# A minibinder against SecB from Bacteroidota

The target is the preprotein translocase subunit SecB from Bacteroidota, or possibly one domain of it. SecB proteins are best known as chaperones that keep proteins unfolded for export.

Target sequence: MSSKKEENIEFQLINIEILESEIKAPTEPLINNIVFSFDIALEQRFNVEQELIFVICDITVFPQANPEQKLGKYRSNCIFKVNNLNKYITDNKKVNLSDNFIVTINSVALSTTRGLMFSLFKGTFLQRAILPLLDPSQYKKERNKQKPYML

Starting binder, 94 residues: NIIYAIERERYMPDSENPYIIIDYEIILDDEGNYVEVEIDPDGRVYVDGEEVDVIDEEDFEELEEEGDYAIVEEDDRLYLYIYVDGEVYRFFLI

The two are predicted to dock like this:
Amino acid sequence: MSSKKEENIEFQLINIEILESEIKAPTEPLINNIVFSFDIALEQRFNVEQELIFVICDITVFPQANPEQKLGKYRSNCIFKVNNLNKYITDNKKVNLSDNFIVTINSVALSTTRGLMFSLFKGTFLQRAILPLLDPSQYKKERNKQKPYML
Amino acid sequence: NIIYAIERERYMPDSENPYIIIDYEIILDDEGNYVEVEIDPDGRVYVDGEEVDVIDEEDFEELEEEGDYAIVEEDDRLYLYIYVDGEVYRFFLI
């Protein structure tokens, strides 16, 4: 970490739980060049007394051509121990964690879930359904096109 | 009592806009009241279904009344500011 003014948050991924996993057989044969799409939900929960942050990934895999047909489901919980978590949670339960830390634990949880899903799907018709890297740069590019250049 | 945010995306790799919706639910209290923020592929921002302006940090004026909010851009990142129970809260979006 080379950014000045950031606090050095001490943390570790201490456990991983698989909350739900499912593969549903398609009702009709899938085409050879099927494109898989994903619904991705991230949720954070906190236990200040135990100094834990839970990052829950909830993933649904479906054919891009038929979004109503769920083919796979994966729900994971990445459990982080964050030393002195009470330092970052205010009396009214407001979470005061740096943006970079939040991005970091979400990225770890997604990467962990990607590996878990790959292992589950290997040898099945979902073998090529790889959880993508999430990149918001497209939305930022579109907004930046609406601004004058800054020189 | 603000508990946490839930982030949702749909990824459709073979579409013109592979990331179709980024949606956030910001939970405001223990009763499940929330505000929903959506960011579409064109970079437009919606709060509870209505498109809103994104305010540059330099132009942002402090919120003063219950239920006031603003979408503010700071250092190439977007934030939701919201006035709840006499306090202003700041949520990182993207």

The site centered on a target strand running from Phe36 to Phe46, which paired with the binder's first strand. It also included the target's loop from Pro132 to Asp135, the C-terminal helix that follows, and the region from Asn92 to Val103.

All structures and contacts described here were modeled, and the binding outcomes are predictions from those models, not measurements. Each step mutated the best design so far and was compared with it.

## The loop after the first strand

Step 1 was Met12Leu, at a binder loop residue that rested against target Gln64. Predicted affinity was much lower, and Met12 stayed. The variant could not be placed on the target with confidence, so its contacts are unknown. Methionine's flexible, unbranched side chain may fit this spot more easily than a branched one.

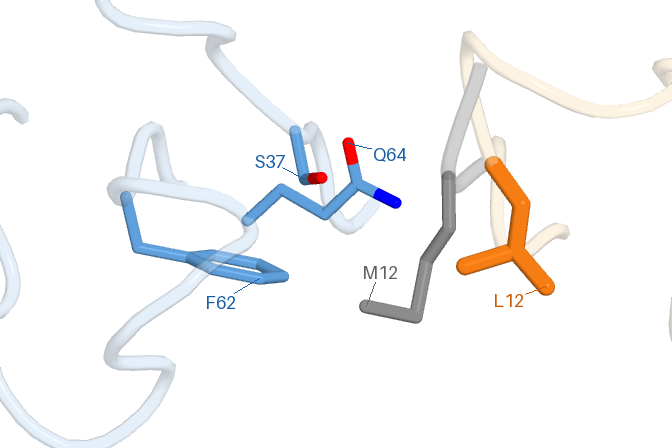
Met12Leu near target Ser37, Phe62 and Gln64, with the old side chain in gray, the new one in orange and target residues in blue. These views use one predicted model apiece and draw its polar contacts as dashes; only those that persist from model to model count as bonds in the text.

Step 2, Tyr19Gly, removed a ring that lay against target Leu134 and Tyr139. Tyr19 also hydrogen-bonded to the target backbone at Leu133 and Asp135, and through its own backbone to Tyr139. The mutation was predicted to be strongly deleterious and was dropped. No reliable complex emerged, plausibly because glycine supplies neither the ring's surface nor its hydroxyl.

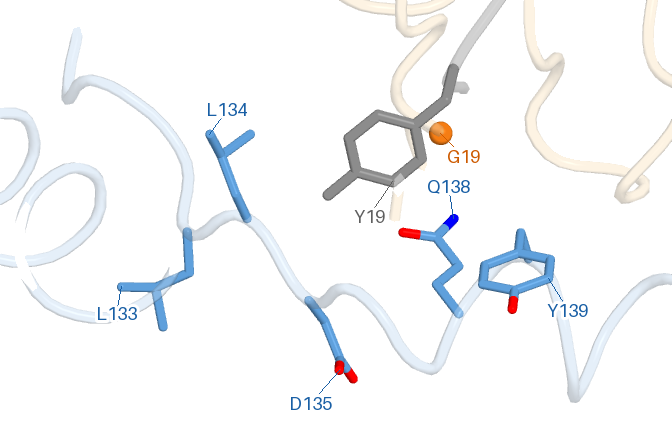
Tyr19Gly beside target Leu133, Leu134, Asp135, Gln138 and Tyr139.

## The rim of the interface

Step 3 combined Val54Glu+Asp76Leu in two binder loops. Val54 had leaned on target Arg143, while Asp76 only grazed target Lys140. The pair came out far behind in the prediction and was discarded. Its binding mode was uncertain, and the loss cannot be assigned to either mutation. Placing a glutamate near an arginine was evidently no guarantee of a gain.

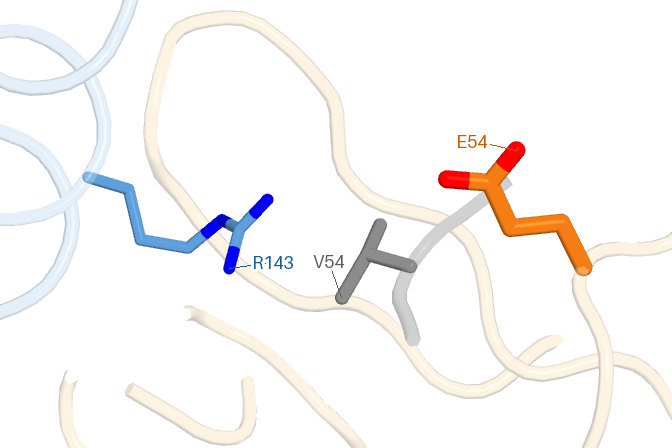
Val54Glu near target Arg143, with the variant superimposed on the earlier design's pose.

Step 4 was Asn1Thr, at the binder's N-terminus, which made only slight contact with target Asn92. The variant underperformed in silico and was not kept. It had no dependable placement, and so marginal a starting contact does not explain the loss.

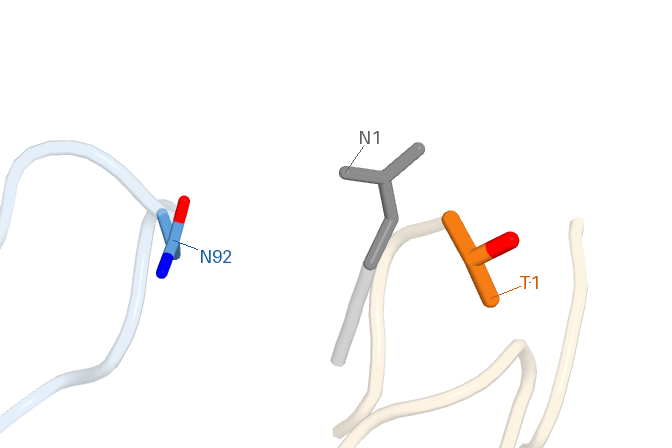
Asn1Thr next to target Asn92.

In step 5, Ile21Thr put a polar side chain at a loop position that brushed target Tyr139. Predicted affinity was essentially unchanged, and Ile21 was retained. Thr21 had no consistent target contact, although binder Pro13 now reached target Phe36 and the backbone of binder Ile94 bonded to target Lys140. The isoleucine probably contributed little directly.

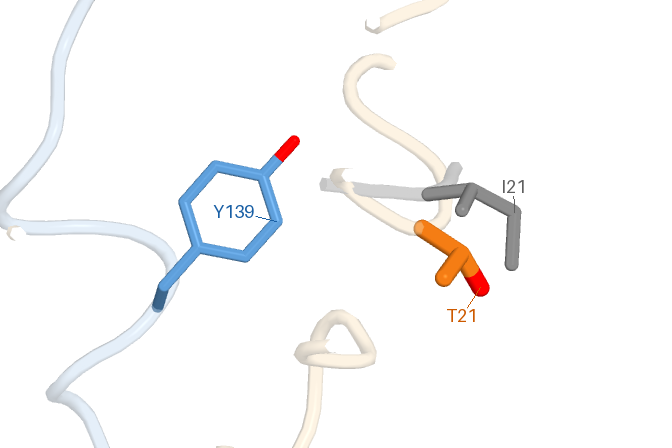
Ile21Thr beside target Tyr139.

## The first strand and its neighbors

Step 6, Ala5Leu, enlarged a first-strand residue in light contact with target Leu42, Glu43 and Gln44. It came out ahead in the prediction and became the best design so far. Leu5 touched the same residues just as lightly, while binder Tyr89 gained a hydrogen bond to the backbone of target Asn92. The local contacts do not explain the gain, though leucine may have steadied the strand.

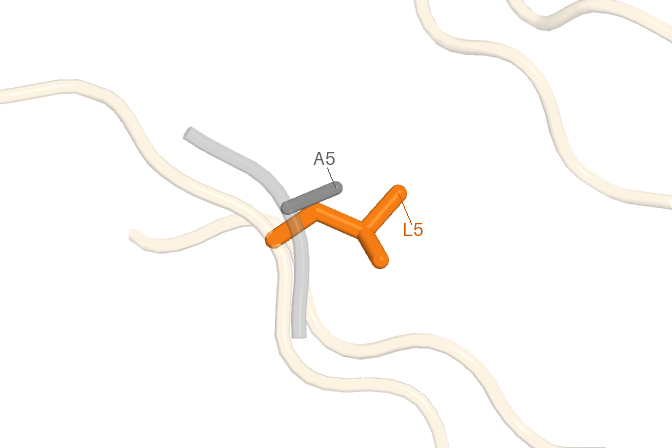
Ala5Leu, with no target residue near enough to be drawn.

Step 7 was Tyr11Trp. Tyr11 paired with the backbone of target Phe38, bonded through its backbone to target Ser37, and sat against target Pro132. The mutation was predicted to be deleterious, so tyrosine stayed. Trp11 preserved those interactions and added packing against Phe38. The contacts give no clear reason for the loss, but the larger ring may have been a less comfortable fit.

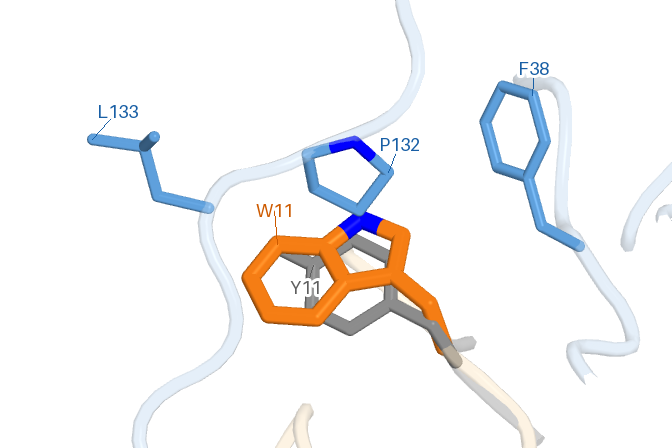
Tyr11Trp among target Phe38, Pro132 and Leu133.

Step 8, Met12Ile+Tyr19Leu, replaced the binder loop residues resting on target Gln64 and Tyr139, respectively. The variant underperformed by a wide margin in silico and was set aside. No trustworthy model of the complex was obtained. The two effects cannot be separated, but the result agrees with steps 1 and 2 and suggests that hydrophobicity alone was not enough in this loop.

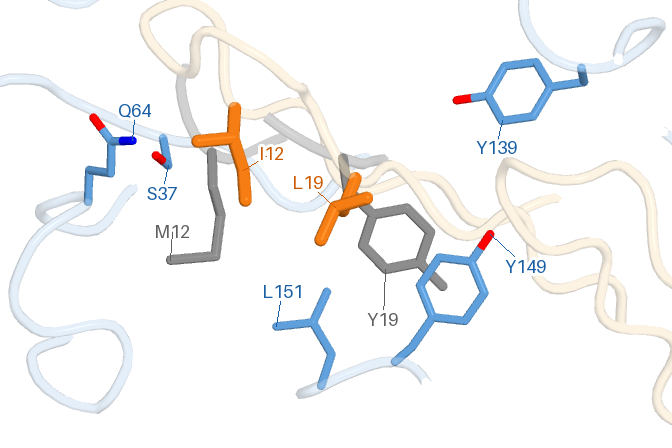
Met12Ile+Tyr19Leu with target Ser37, Gln64, Tyr139, Tyr149 and Leu151.

Step 9 made two first-strand mutations, Tyr4His+Glu9Phe. Tyr4 had lain against target Glu43 and Arg45 and hydrogen-bonded to the latter, while Glu9 paired with the backbone of target Ile40. Predicted affinity was higher, and both mutations were carried forward.

His4 packed against Glu43 and hydrogen-bonded to it. Phe9 kept the backbone pairing and settled against target Ile40, Leu134 and Pro136, a nonpolar patch that should suit an aromatic ring better than a carboxylate. Elsewhere, binder Ile2 met target Phe46 and the backbone of binder Val88 bonded to target Lys94, while the bonds from binder Tyr11 to target Ser37 and from binder Tyr89 to target Asn92 disappeared. Neither mutation was tried alone, so the credit belongs to the pair.

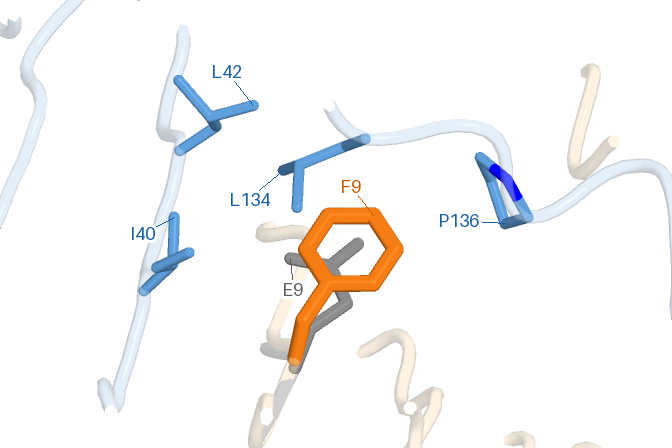
Glu9Phe facing target Ile40, Leu42, Leu134 and Pro136.

Step 10 was Ile22Leu, at a second-strand residue that lay against target Tyr139. The prediction was neutral, and Ile22 remained. Leu22 only skimmed target Asp39. Binder Ile21 took up packing on Tyr139 as binder Tyr19 lost it, so gains and losses may have roughly canceled.

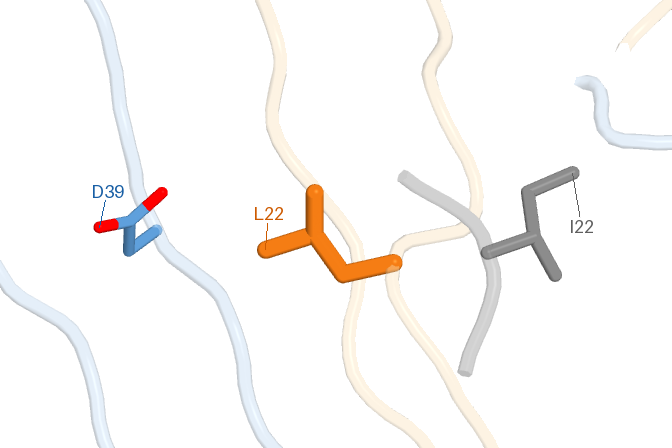
Ile22Leu near target Asp39, with the old binder superimposed on the new pose.

Step 11, Ile3Glu, introduced a charge just before the first strand, where the isoleucine had no lasting target contact. It came out behind in the prediction and was dropped. Glu3 found no steady partner either, and the small shifts elsewhere do not account for the result. An effect on the binder's own structure is possible.

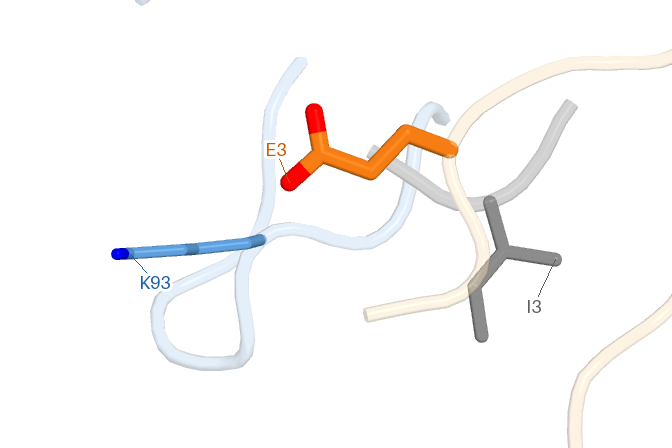
Ile3Glu near target Lys93.

In step 12, Arg8Tyr exchanged a first-strand side chain that covered target Ala41. The variant performed about equally in silico, and Arg8 was kept. Tyr8 covered the same alanine, which suggests that this contact called for some side-chain surface but not for a positive charge.

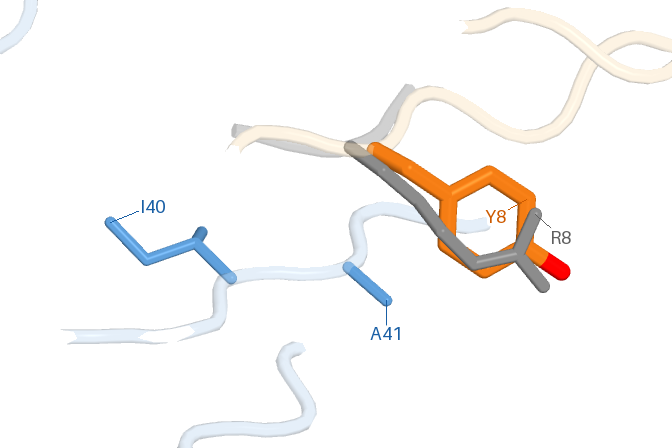
Arg8Tyr alongside target Ile40 and Ala41.

Step 13 was Glu7Asp, which shortened a residue paired through its backbone with target Leu42. Predicted affinity was lower, so the glutamate stayed. Asp7 maintained the pairing. However, binder Ile2 lost its contact with target Phe46, and binder Tyr19 lost its packing and hydrogen bond at target Asp135, despite some gains elsewhere. Aspartate generally favors strands less than glutamate does and may have disturbed the binder's seating.

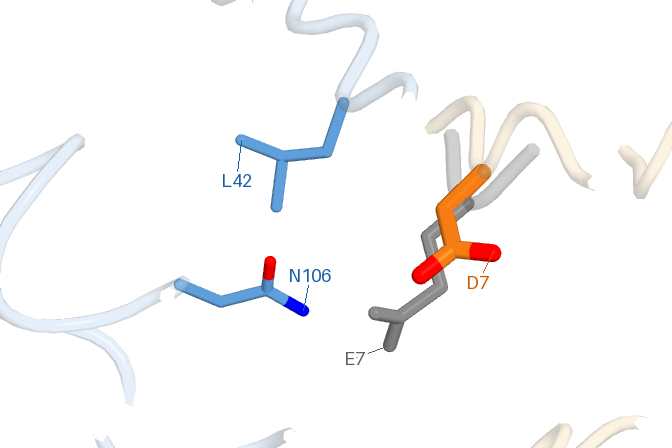
Glu7Asp near target Leu42 and Asn106.

Step 14, Tyr11Lys, changed the residue that paired with target Phe38 and rested on target Pro132. This was predicted to be highly deleterious and was not kept. Lys11 retained both contacts and reached target Leu134, but binder Asp14 came away from target Val35 and Gln64, and binder Pro41 from target Tyr139. A charge is probably costly in these nonpolar surroundings. Together with step 7, this suggests a preference for an uncharged ring of about tyrosine's size.

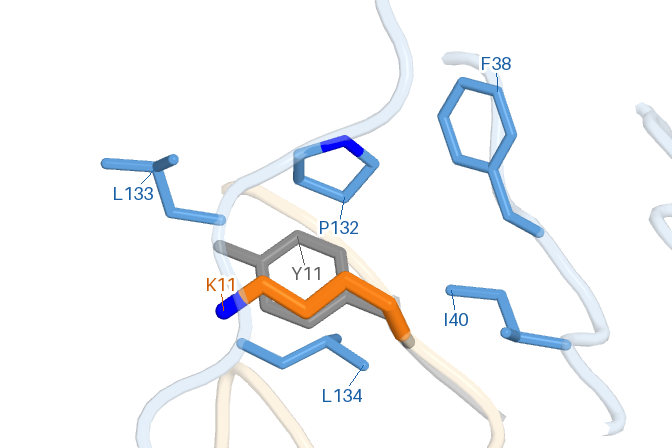
Tyr11Lys among target Phe38, Ile40, Pro132, Leu133 and Leu134.

## Loops at the ends of the paired strands

Step 15 was Asp42Leu, at a binder loop residue on the fringe of target Glu142, Arg143 and Gln146. Predicted affinity stayed about level, and Asp42 was retained. Leu42 formed a backbone hydrogen bond to Gln146. Removing a negative charge near Glu142 brought no clear benefit, perhaps because water screens charges at the edge of an interface.

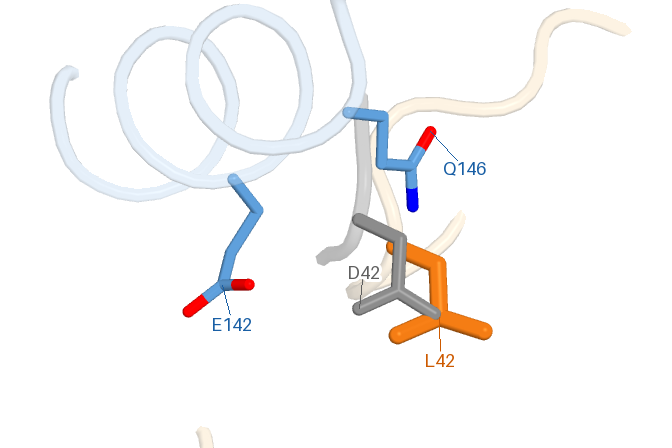
Asp42Leu beside target Glu142 and Gln146.

Step 16, Ile20Gly, removed the side chain of a loop residue that made glancing contact with target Tyr139. The variant outperformed the best design so far in silico and replaced it. Gly20 hydrogen-bonded to Tyr139 through its backbone. Binder Tyr11 also gained packing on target Leu134 and binder Ile94 on target Ser137, and binder Tyr89 recovered its bond to target Asn92. Glycine's conformational freedom probably let the loop settle more closely against the target helix.

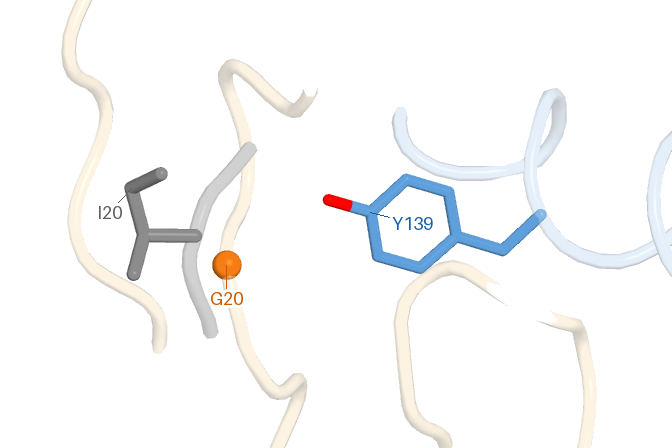
Ile20Gly next to target Tyr139.

Step 17 was Pro18Leu, in the same loop, where the proline scarcely met target Gln138. The mutation was predicted to be neutral and was not adopted. Leu18 stayed equally peripheral, and contacts elsewhere were both gained and lost. Proline's rigidity appeared dispensable here.

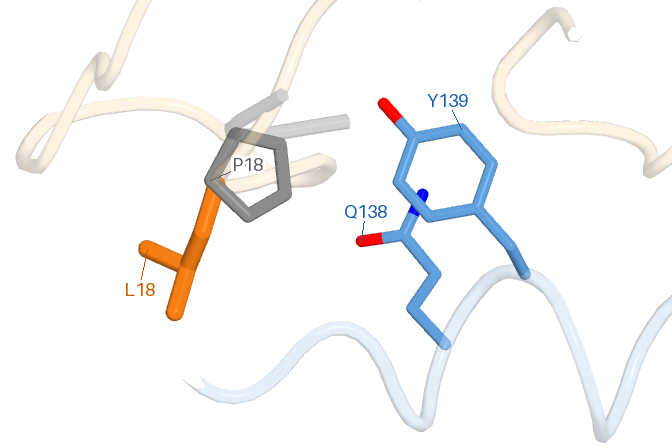
Pro18Leu near target Gln138 and Tyr139.

In step 18, Asp14Asn neutralized a loop residue that lay against target Val35 and bonded through its backbone to target Gln64. It came out roughly even in the prediction, so Asp14 remained. Asn14 touched both residues only lightly, but the backbone of binder Pro13 took over the bond to Gln64, which may have compensated.

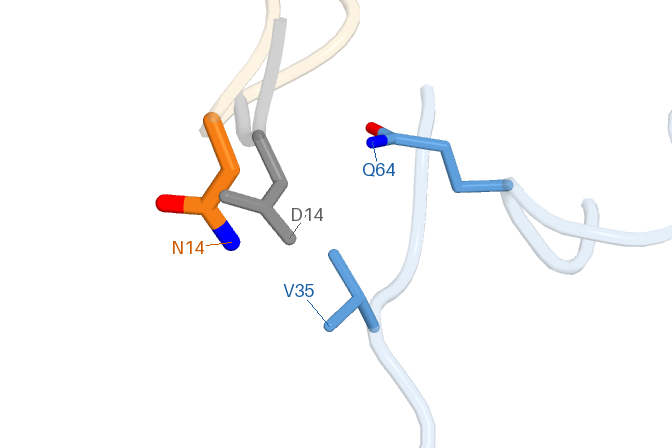
Asp14Asn with target Val35 and Gln64.

## The complex as a whole

The best design overall came from step 16 and carried Tyr4His+Ala5Leu+Glu9Phe+Ile20Gly. Its predicted affinity was much higher than that of the starting binder, and its interface was modeled with confidence.

Final binder: NIIHLIERFRYMPDSENPYGIIDYEIILDDEGNYVEVEIDPDGRVYVDGEEVDVIDEEDFEELEEEGDYAIVEEDDRLYLYIYVDGEVYRFFLI

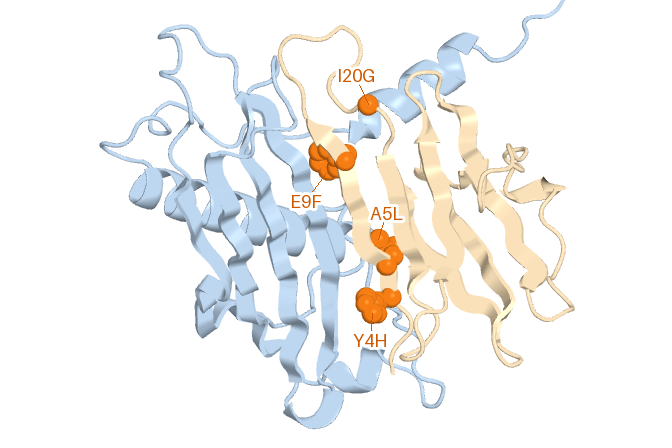
The final complex, with the target in pale blue, the binder in pale orange and the side chains that differ from the start as orange spheres.

## What SecB wants from a binder

The predictions favored a binder strand whose residues 7, 9 and 11 paired with the backbone of target Leu42, Ile40 and Phe38. Along it, they preferred glutamate to aspartate at position 7 and tyrosine at 11, over target Pro132 and Leu134. Phenylalanine at 9, against target Ile40 and Leu134, was favored jointly with histidine at 4, facing target Glu43. Leucine at 5 helped for reasons the contacts left unclear.

In the following binder loop, the predictions favored methionine at 12 against target Gln64, tyrosine at 19 across target Leu134 to Tyr139, and glycine at 20, whose backbone bonded to Tyr139. The final model also held salt bridges from binder Arg10 and Arg77 to target Asp39 and Asp99, respectively, and packed binder Phe92 against target Val103, but these were never tested by mutation.

Binder positions 8, 14, 18, 21, 22 and 42 each tolerated the substitution tried. The predictions argued most strongly against replacing Met12 with a branched side chain, removing the ring of Tyr19, putting lysine at 11, or combining Val54Glu+Asp76Leu. They also disfavored tryptophan at 11, threonine at 1 and glutamate at 3, so even positions with little target contact should not be assumed free to change.